Nanobody against an actinomycete N-acetyltransferase: what each replacement does at the interface

The residue to look at first is an arginine in a target loop, wedged into a run of aspartates. A binder has to offer it negative charge while offering its neighbors positive charge, all within a few ångströms. The target is an N-acetyltransferase from Actinomycetes, and the sequence may be just one domain of it. The binder is a nanobody. Nothing here was measured: structures and binding effects alike are computed.

Target sequence: MEPSSRASGVRLLHDDDRDRYVALDGDEVVGVLYYGDEPSEEPTVRDLRSTVVAPERNGEGIGSTLVRFALDDVRRRGLMARPTCWFVRGWIQRHRVYADLLAEPSRERTQADPDDERNETL
Starting nanobody sequence: QVQLVESGGGLVQVGGSLRLSCVVSGSIPPFDIIGWYRQAPGKRREMVADITNSGKTKYAGSVKGRFTISRDNAKKTSYLQMNNVKPEDTGVYYCRLEVLKPYWGQGTQVTVSS

In silico complex, binder last:
């Protein structure tokens, strides 16, 4: 049985060329967080648009690890975040230390909710 | 369930132009990367270009300045405009869609004749 820190054994990668954060278990991609940058705003807003985790890995904390990694990167780079992704929105509400990074949601985008869980178990 | 259908391949003269299309059908998440890869006989499949949902592009060095990738999200279609083609551009061109894992099309043959 994997310990409660299972997500900590996952390797994280910022694939800047493709506007995504990636979680890897060995060579296997087990999670992604897609974003888009809005450079017309100052500071630049990184719109965190979609979090996807392999369905068989739900509940292992991979989604939370991706969101934390992304928000830490946003802060390090001096950006703001827009939590268009429902999972990111819920996660920040539970981790208010990141609330200072928030920008208003974009009116030009509507993220479709996934059919899976809408809570912190990603 | 997810299907990728390429079209537009064929014979083209050196220096000519050709436009490939890839139509994505089925239920997919709204955020993805669409790309074009190619494989010449006896060689490994190589990346040609890809484009994010928001329009950010990446090109192989061998095609930069000659090929242009684009997408129309409303039509779920990606285009590869191939200009000033060279004999080394000959091969089977594959559409690739990635959300978590990749999906591939069947491929379309491009043959550059001298």
């Amino acid at each position: 049985m994997e310990p409660s820190s299972r997500a900590s054994g996952v390797r994280l990668l910022h694939d800047d060329d493709r506007d995504r954060y990636v979680a890897l278990d060995g060579d296997e991609v087990v999670g992604v967080l897609y974003y888009g940058d809005e450079p017309s705003e100052e500071p630049t807003v990184r719109d965190l648009r979609s979090t996807v985790v392999a369905p068989e890995r739900n509940g292992e904390g991979i989604g939370s690890t991706l969101v934390r990694f992304a928000l830490d990167d946003v802060r390090r780079r001096g950006l703001m975040a827009r939590p268009t992704c429902w999972f990111v929105r819920g996660w920040i509400q539970r981790h208010r230390v990141y609330a200072d990074l928030l920008a208003e949601p974009s009116r030009e985008r509507t993220q479709a909710d996934p059919d899976d869980e809408r809570n912190e178990t990603l | 369930q997810v299907q990728l259908v390429e079209s537009g391949g064929g014979l083209v003269q050196v220096g000519g132009s050709l436009r490939l299309s890839c139509v994505v059908s089925g239920s997919i998440p709204p955020f993805d990367i669409i790309g074009w890869y190619r494989q010449a006989p006896g060689k490994r499949r190589e990346m040609v270009a890809d484009i994010t949902n928001s329009g950010k592009t990446k090109y192989a060095g061998s095609v930069k300045g000659r090929f242009t990738i684009s997408r129309d999200n409303a039509k779920k279609t990606s285009y590869l405009q191939m200009n000033n083609v060279k004999p080394e551009d000959t091969g089977v061109y594959y559409c690739r869609l990635e959300v978590l894992k990749p999906y591939w099309g069947q491929g379309t043959q491009v043959t550059v004749s001298s």

Numbering is sequential along each chain. The arginine is target Arg18, with Asp16, Asp17 and Asp19 around it. Nearby are Arg20, Tyr34, Arg49 and Ser50, plus a greasy patch made by Val29, Val30, Gly31, Val32, Val52 and Ala54.

In the starting model, binder Asp50 (CDR2) forms a salt bridge with Arg18, and Thr52 packs against the same arginine. Lys56 and Lys58, also CDR2, pair with Asp19 and Asp17. In CDR3, Glu98 pairs with Arg20, the backbone of Val99 hydrogen-bonds to Tyr34, and Leu100 fills the greasy patch. From CDR1, Phe31 covers Tyr34, Arg49 and Ser50, while Ile33 lies on Arg18, Arg20 and Tyr34. Each design below is compared with the best design so far, which changes only when I say so.

What happens to binding with Phe31 to Asp, Glu98 to Asp and Val99 to Leu together is that it is predicted to go down. Asp31 finds no lasting partner where Phe31 had three. Asp98 only grazes Arg20 and Tyr34, and Leu99 loses both the backbone hydrogen bond to Tyr34 and the packing on Val52. Aspartate is shorter than glutamate, which may be why the Arg20 salt bridge goes. The three effects can't be separated, and the starting design stays in place.

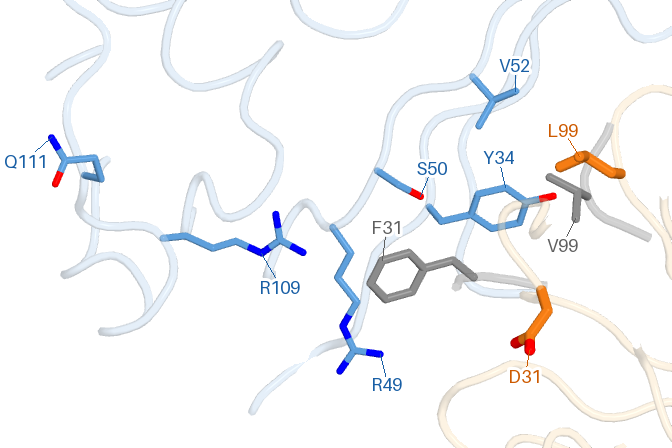
Close-up of binder replacements Phe31 to Asp and Val99 to Leu, old side chains gray and new ones orange, near target residues Tyr34, Arg49, Ser50 and Val52 in blue. Here and below, any dashes link polar atoms that lie close in one sampled model; some don't hold up in repeat predictions, and the text doesn't count them.

Asp50 to Ala — predicted call: worse. This is a single replacement, so the drop belongs to it. Asp50 held Arg18 by a salt bridge, and Ala50 holds nothing. The binder shifts: Glu98 now pairs with Arg18, but Arg96 brings positive charge close to it, and Lys56 slips off Asp17. Presumably alanine is simply too small and uncharged to keep hold of Arg18. The starting design remains the reference.

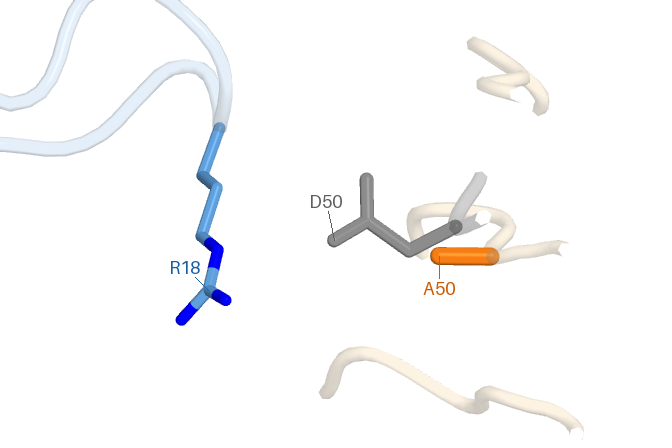
Close-up of binder Asp50 to Ala, with target Arg18.

The variant with Lys58 to Ser, Glu98 to Ser and Leu100 to Lys, set against the best design so far, is predicted to be a much weaker binder of the target. The model no longer places the complex reliably, so there are no new contacts to read. At stake are the salt bridges to Asp17 and Arg20 and the packing of Leu100 among the valines. A charged lysine probably suits that nonpolar patch badly, though the serines may share the blame. Nothing carries forward.

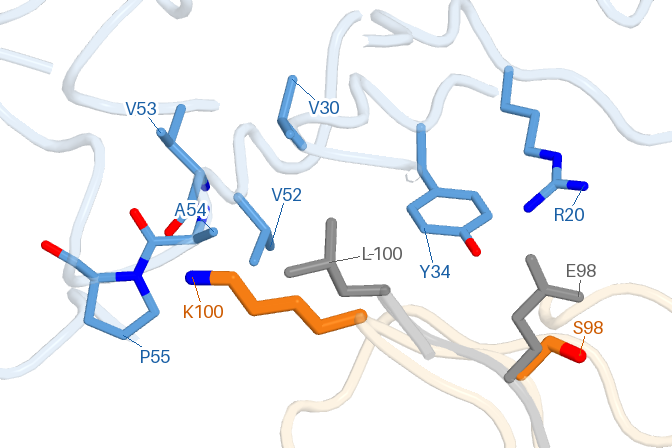
Close-up of binder Leu100 to Lys and Glu98 to Ser, laid onto the earlier design's pose, near target Arg20, Val30, Tyr34, Val52, Val53 and Ala54.

Val99 to Phe is predicted to be unfavorable for binding. It is the only replacement here. The new ring still packs on Val52, as valine did, but the backbone hydrogen bond from position 99 to Tyr34 disappears. The likely reading is that the bulkier side chain disturbs the backbone in this setting. The starting design stays.

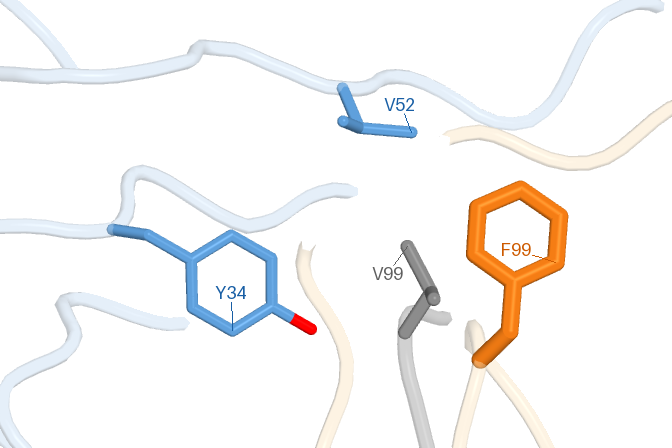
Close-up of binder Val99 to Phe, with target Tyr34 and Val52.

Once Ile33 to Thr, Asp50 to Glu, Val99 to Leu and Leu100 to Ile are introduced, the interaction between this binder and the target is predicted to weaken. Glu50 keeps the salt bridge with Arg18, and Ile100 still sits in the greasy patch. Thr33, however, just brushes Arg18, and Leu99 loses the backbone hydrogen bond to Tyr34. Phe31 also lets go of Tyr34 and Ser50. New links from Ser54 to Asp19 and from Glu98 to Arg18 don't make up the difference. Threonine, smaller and more polar than isoleucine, may cover too little here, but no single replacement can be blamed. The best design so far is unchanged.

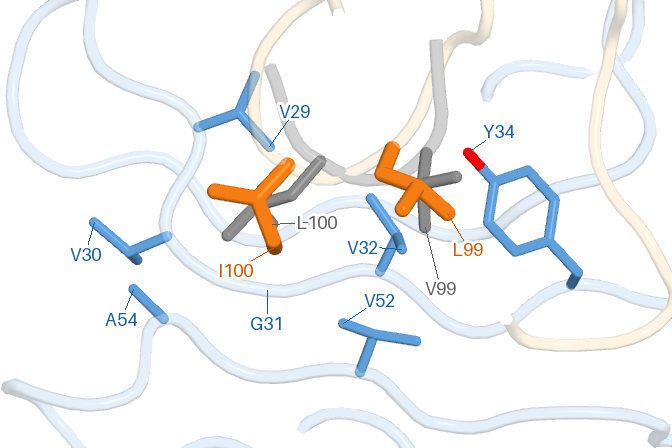
Close-up of binder Leu100 to Ile and Val99 to Leu, near target Val29, Val30, Gly31, Val32, Tyr34, Val52 and Ala54.

What happens to binding with Phe31 to Tyr, Ile33 to Gln, Asp50 to Ser and Lys56 to Asn is that it is predicted to go down. Tyr31, Ser50 and Asn56 all end up without steady contacts, and Gln33 keeps only Arg18. The binder shifts, and Glu98 picks up a salt bridge with Arg18 while Thr52 loses its packing there. Serine and asparagine carry no charge, so they can't replace the salt bridges to Arg18 and Asp19, which plausibly matters most. The group is dropped.

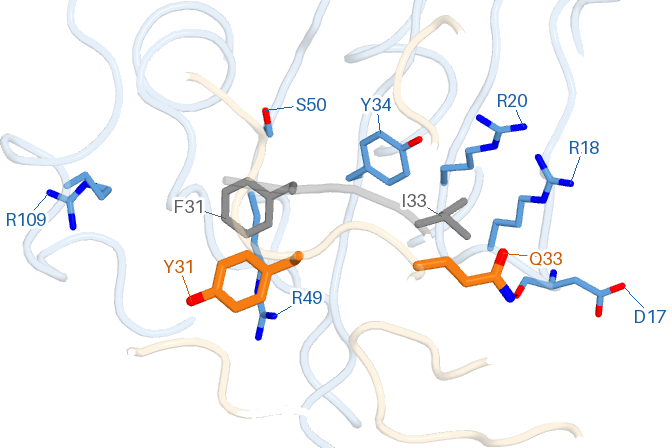
Close-up of binder Ile33 to Gln and Phe31 to Tyr, near target Asp17, Arg18, Arg20, Tyr34, Arg49 and Ser50.

Thr52 to Tyr, Ser54 to Thr, Glu98 to Phe and Leu100 to Phe — predicted call: much worse. Again the complex isn't placed with any confidence, so the new side chains can't be assigned partners. Before the change, Thr52 packed on Arg18, Ser54 grazed Arg49, Glu98 paired with Arg20 and Leu100 filled the valine patch. Phenylalanine at 98 offers Arg20 no negative charge, a probable contributor, but the set can't be untangled. The starting design still stands.

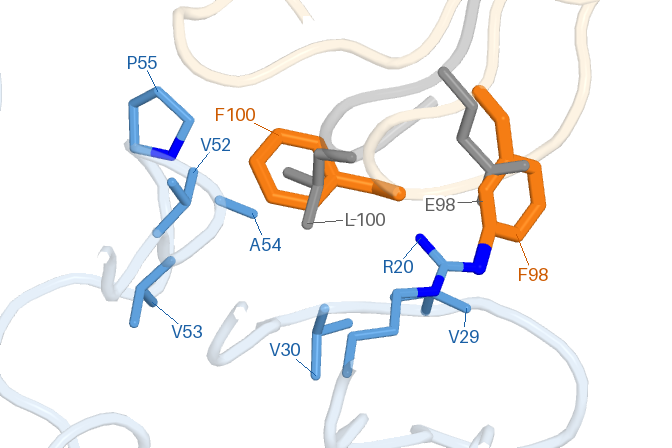
Close-up of binder Leu100 to Phe and Glu98 to Phe, near target Arg20, Val29, Val30, Val52, Val53 and Ala54.

The Asp32 to Asn variant, set against the best design so far, is predicted to be a much stronger binder of the target. This CDR1 residue has no steady target contact as aspartate, and as asparagine it only skims Tyr34. The replacement stands alone, so the gain is its own, but the contacts don't explain one this large. Asn32 is carried forward, and this design becomes the reference.

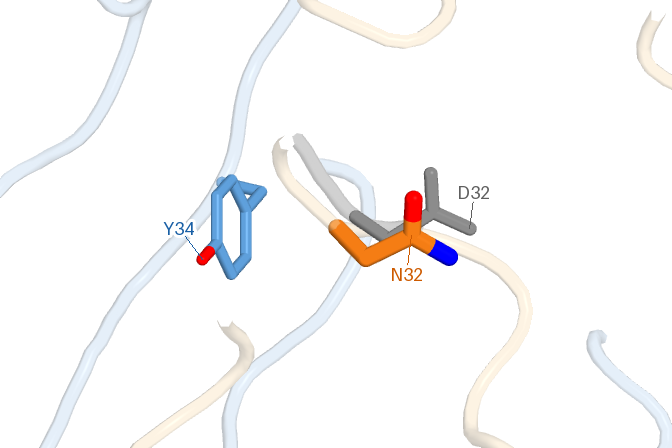
Close-up of binder Asp32 to Asn, with target Tyr34.

Phe31 to Asp, Asn32 to Asp and Thr52 to Met, taken together, are predicted to be neutral for binding. This time Asp31 does engage: it packs on Tyr34 and Arg49, forms a salt bridge with Arg49 and hydrogen-bonds to Ser50. Met52 stays on Arg18 as threonine did, and Asp32 loses the light touch on Tyr34. The charge pairing with Arg49 may stand in for the lost aromatic packing. The best design so far keeps Phe31, Asn32 and Thr52.

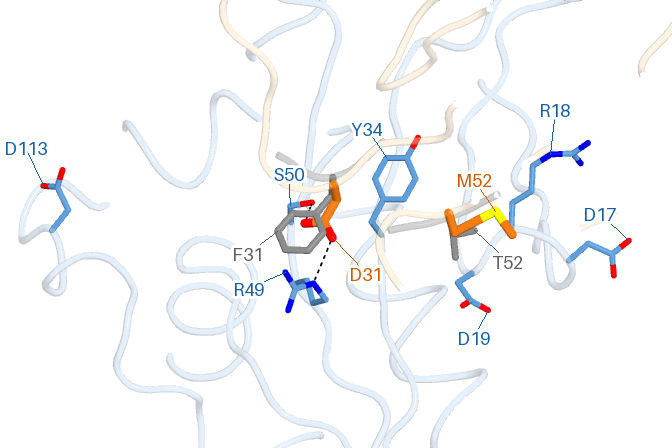
Close-up of binder Phe31 to Asp and Thr52 to Met, near target Asp17, Arg18, Asp19, Tyr34, Arg49 and Ser50.

Once Phe31 to Val, Ile33 to Val, Lys56 to Ser and Leu100 to Lys are introduced, the interaction between this binder and the target is predicted to weaken greatly. The model can't settle on a placement. Leu100 had been packed among Val29, Gly31, Val32, Val52, Val53 and Ala54, and Lys56 had paired with Asp19. Charge in a nonpolar patch is again a reasonable suspect, but the other three replacements are in play too. None is kept.

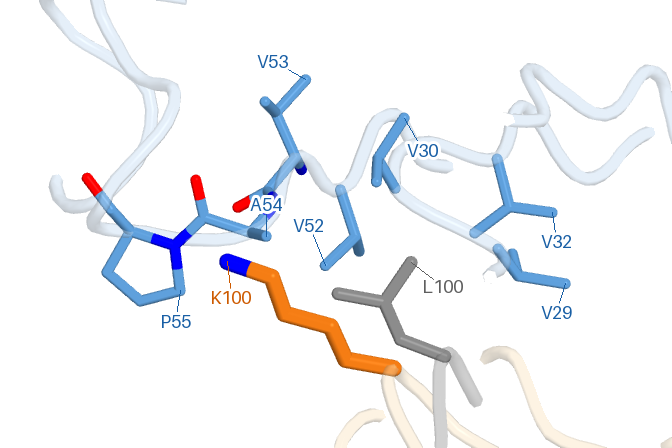
Close-up of binder Leu100 to Lys, laid onto the earlier design's pose, near target Val29, Val30, Val32, Val52, Val53 and Ala54.

What happens to binding with Lys58 to Glu is that it is predicted to go down. Lys58 pairs with Asp17 and puts up with Arg18 nearby. Glu58 reverses that, pairing with Arg18 but sitting against Asp17 with like charge, and Asp50 loses some of its packing on Arg18. Repulsion from Asp17 probably outweighs the new salt bridge. With only one replacement made, the loss is clearly tied to it, and Lys58 stays.

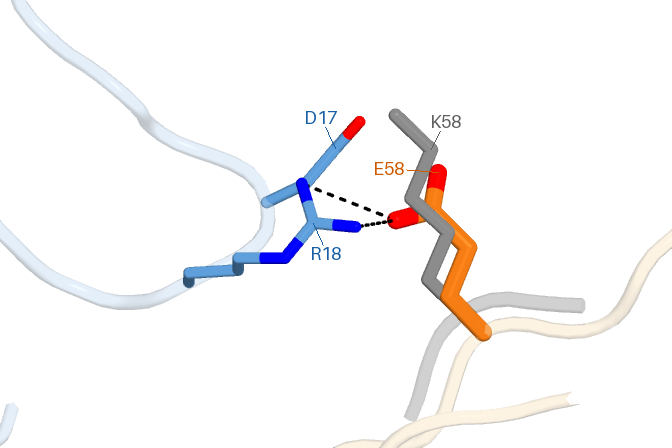
Close-up of binder Lys58 to Glu, with target Asp17 and Arg18.

Asn53 to Thr, Ser54 to Asp, Lys58 to Arg and Pro102 to Ala — predicted call: better. Asp54 gains a salt bridge with Arg49, where Ser54 had only brushed Asp19. Arg58 packs on both Asp17 and Arg18, though the salt bridge to Asp17 is no longer seen. Positions 53 and 102 touch nothing steadily before or after. Opposite charge facing Arg49 is the most visible gain, but the four replacements arrive together and share the credit. All four carry forward.

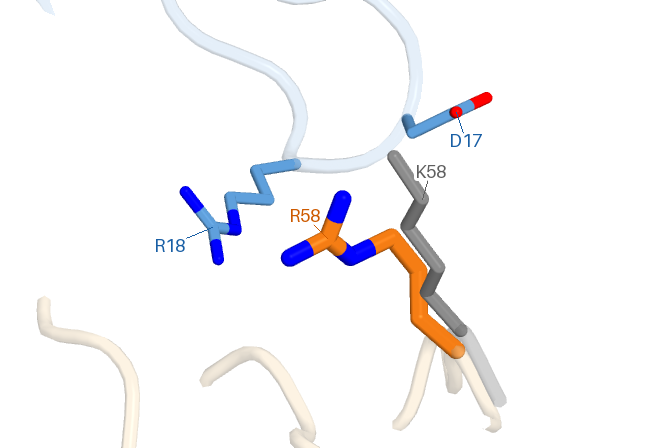
Close-up of binder Lys58 to Arg, with target Asp17 and Arg18.

The variant with Phe31 to Ile, Asp50 to Phe, Asp54 to Gly and Arg58 to Tyr, set against the best design so far, is predicted to be an equivalent binder of the target. Ile31 keeps Tyr34 and Ser50 but drops Arg49. Phe50 swaps the salt bridge with Arg18 for packing on Asp17 and Arg18, Gly54 scarcely meets Arg49, and Tyr58 packs on Asp17. Added nonpolar and aromatic surface may offset the lost charge pairs. The reference doesn't change.

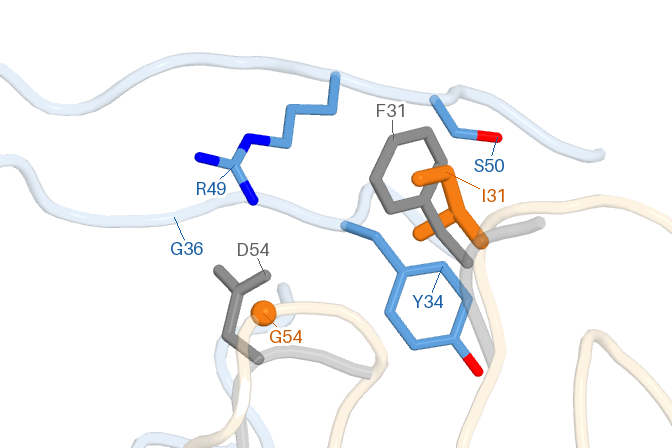
Close-up of binder Phe31 to Ile and Asp54 to Gly, near target Tyr34, Gly36, Arg49 and Ser50.

Asn32 to Arg, Lys56 to Arg and Leu100 to Ile, as a set, are predicted to be strongly unfavorable for binding. No trustworthy placement comes out, so the contacts can't say why. Arg56 keeps the positive charge, and Ile100 held the greasy patch in an earlier design. That makes the large, charged Arg32 a suspect, but no more than that. All three are left behind.

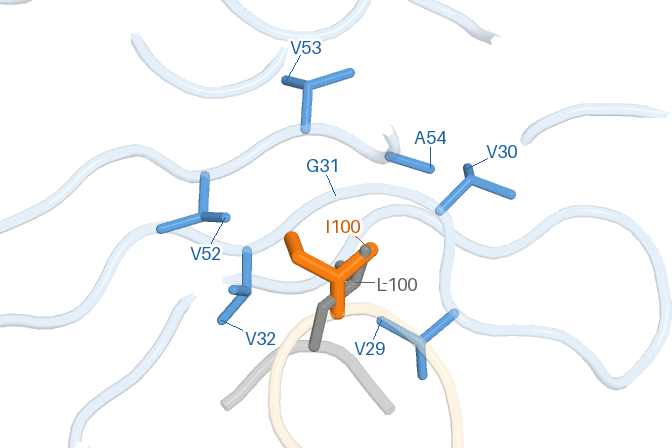
Close-up of binder Leu100 to Ile, near target Val29, Val30, Gly31, Val32, Val52, Val53 and Ala54.

Once Phe31 to Asp, Ile34 to Met and Thr57 to Ala are introduced, the interaction between this binder and the target is predicted to strengthen. Asp31 packs on Tyr34 and Arg49 and adds a salt bridge with Arg49, giving up Ser50. Ile33 loses its packing on Arg20. Positions 34 and 57 have no steady target contact either way. Negative charge beside Arg49 is the likely benefit, though the other two replacements could contribute indirectly. All three carry forward into a new best design so far.

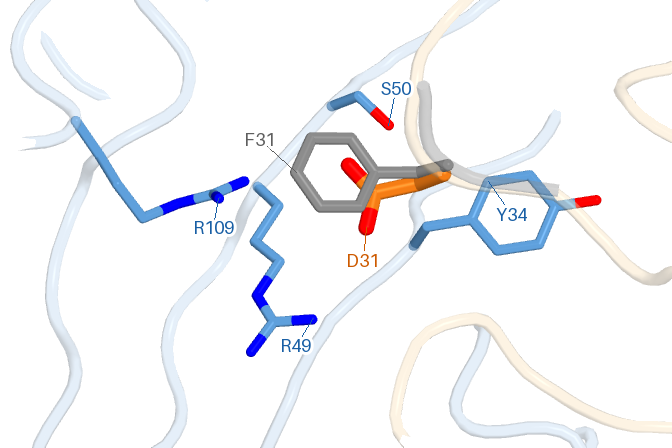
Close-up of binder Phe31 to Asp, near target Tyr34, Arg49 and Ser50.

What happens to binding with Asn32 to Ser, Asp50 to Asn, Asp54 to Tyr and Val99 to Phe is that it is predicted to go down sharply. Tyr54 actually finds plenty, packing on Tyr35, Gly36 and Arg49 and hydrogen-bonding to Arg49, and here Phe99 keeps the backbone hydrogen bond to Tyr34. But Asn50 hardly meets Arg18, Ser32 touches nothing, and Lys56 leaves Asp17. Asparagine's missing charge probably costs the grip on Arg18, yet the blame can't be divided. The reference stands.

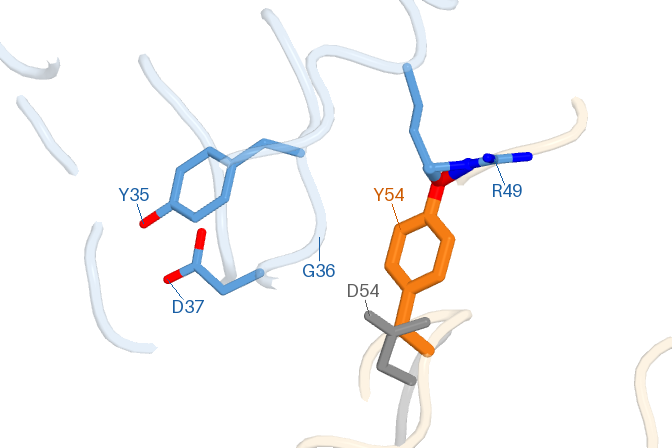
Close-up of binder Asp54 to Tyr, near target Tyr35, Gly36, Asp37 and Arg49.

Asp31 to Phe, Asn32 to Asp, Glu98 to Asp and Val99 to Thr — predicted call: much worse. Phe31 recovers its packing on Tyr34, Arg49 and Ser50 but gives up the salt bridge. Asp98 loses both the firm pairing with Arg20 and its backbone hydrogen bond to Tyr34, and Thr99 loses its own backbone bond there. The binder shifts as well. The shorter acid at 98 again seems not to reach well, though it is one change among four. None is adopted.

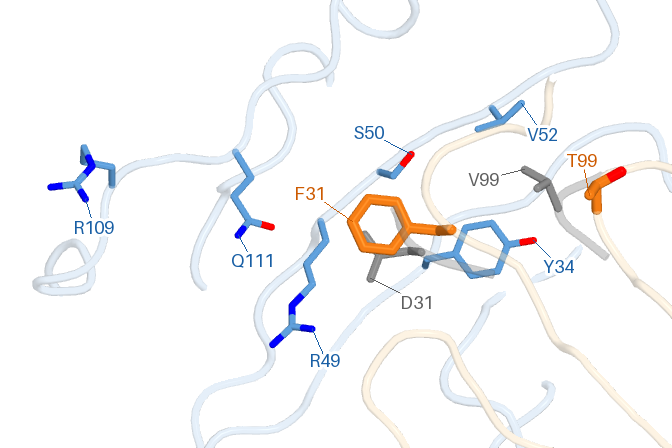
Close-up of binder Asp31 to Phe and Val99 to Thr, near target Tyr34, Arg49, Ser50 and Val52.

The overall best is therefore the design that brought in Asp31, Met34 and Ala57, on top of Asn32, Thr53, Asp54, Arg58 and Ala102. It is predicted to bind far better than the start, with a confidently modelled interface.

Final nanobody sequence: QVQLVESGGGLVQVGGSLRLSCVVSGSIPPDNIMGWYRQAPGKRREMVADITTDGKARYAGSVKGRFTISRDNAKKTSYLQMNNVKPEDTGVYYCRLEVLKAYWGQGTQVTVSS

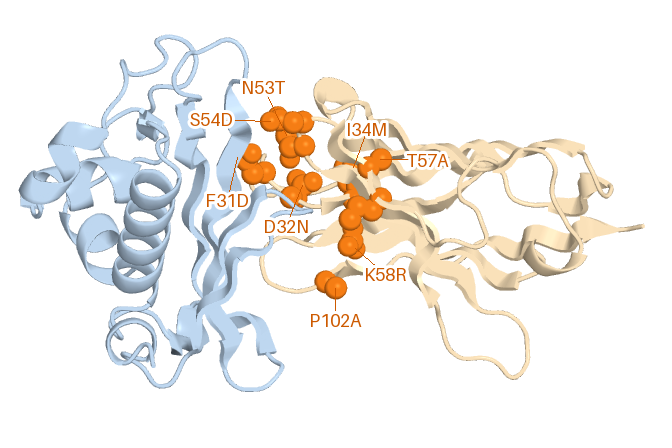
The whole final complex, target pale blue and binder pale orange, with the side chains that differ from the start as orange spheres.

So what does this target want from a binder? The predictions favor charges that mirror its own. Position 50 should reach Arg18: aspartate does it, glutamate keeps the salt bridge, alanine alone costs binding, and phenylalanine is tolerated in one combination. Position 98 favors glutamate for Arg20, since aspartate falls short both times. Position 56 favors lysine for Asp16, Asp17 and Asp19, and every design that replaces it does worse, always in company. Position 58 suits lysine or arginine, and glutamate there is unfavorable by itself.

Around Arg49, aspartates at 31 and 54 look useful, but phenylalanine or isoleucine at 31 can also serve. At 100, keep a nonpolar side chain in the valine patch. Leucine is the safest choice, isoleucine fits but never appears in an improved design, and both lysine designs fail badly. Valine at 99 best preserves the backbone bond to Tyr34, and isoleucine at 33 looks worth keeping. Asparagine at 32 helps greatly on its own, for reasons the contacts don't show. Above all, avoid trading away several of these anchors at once.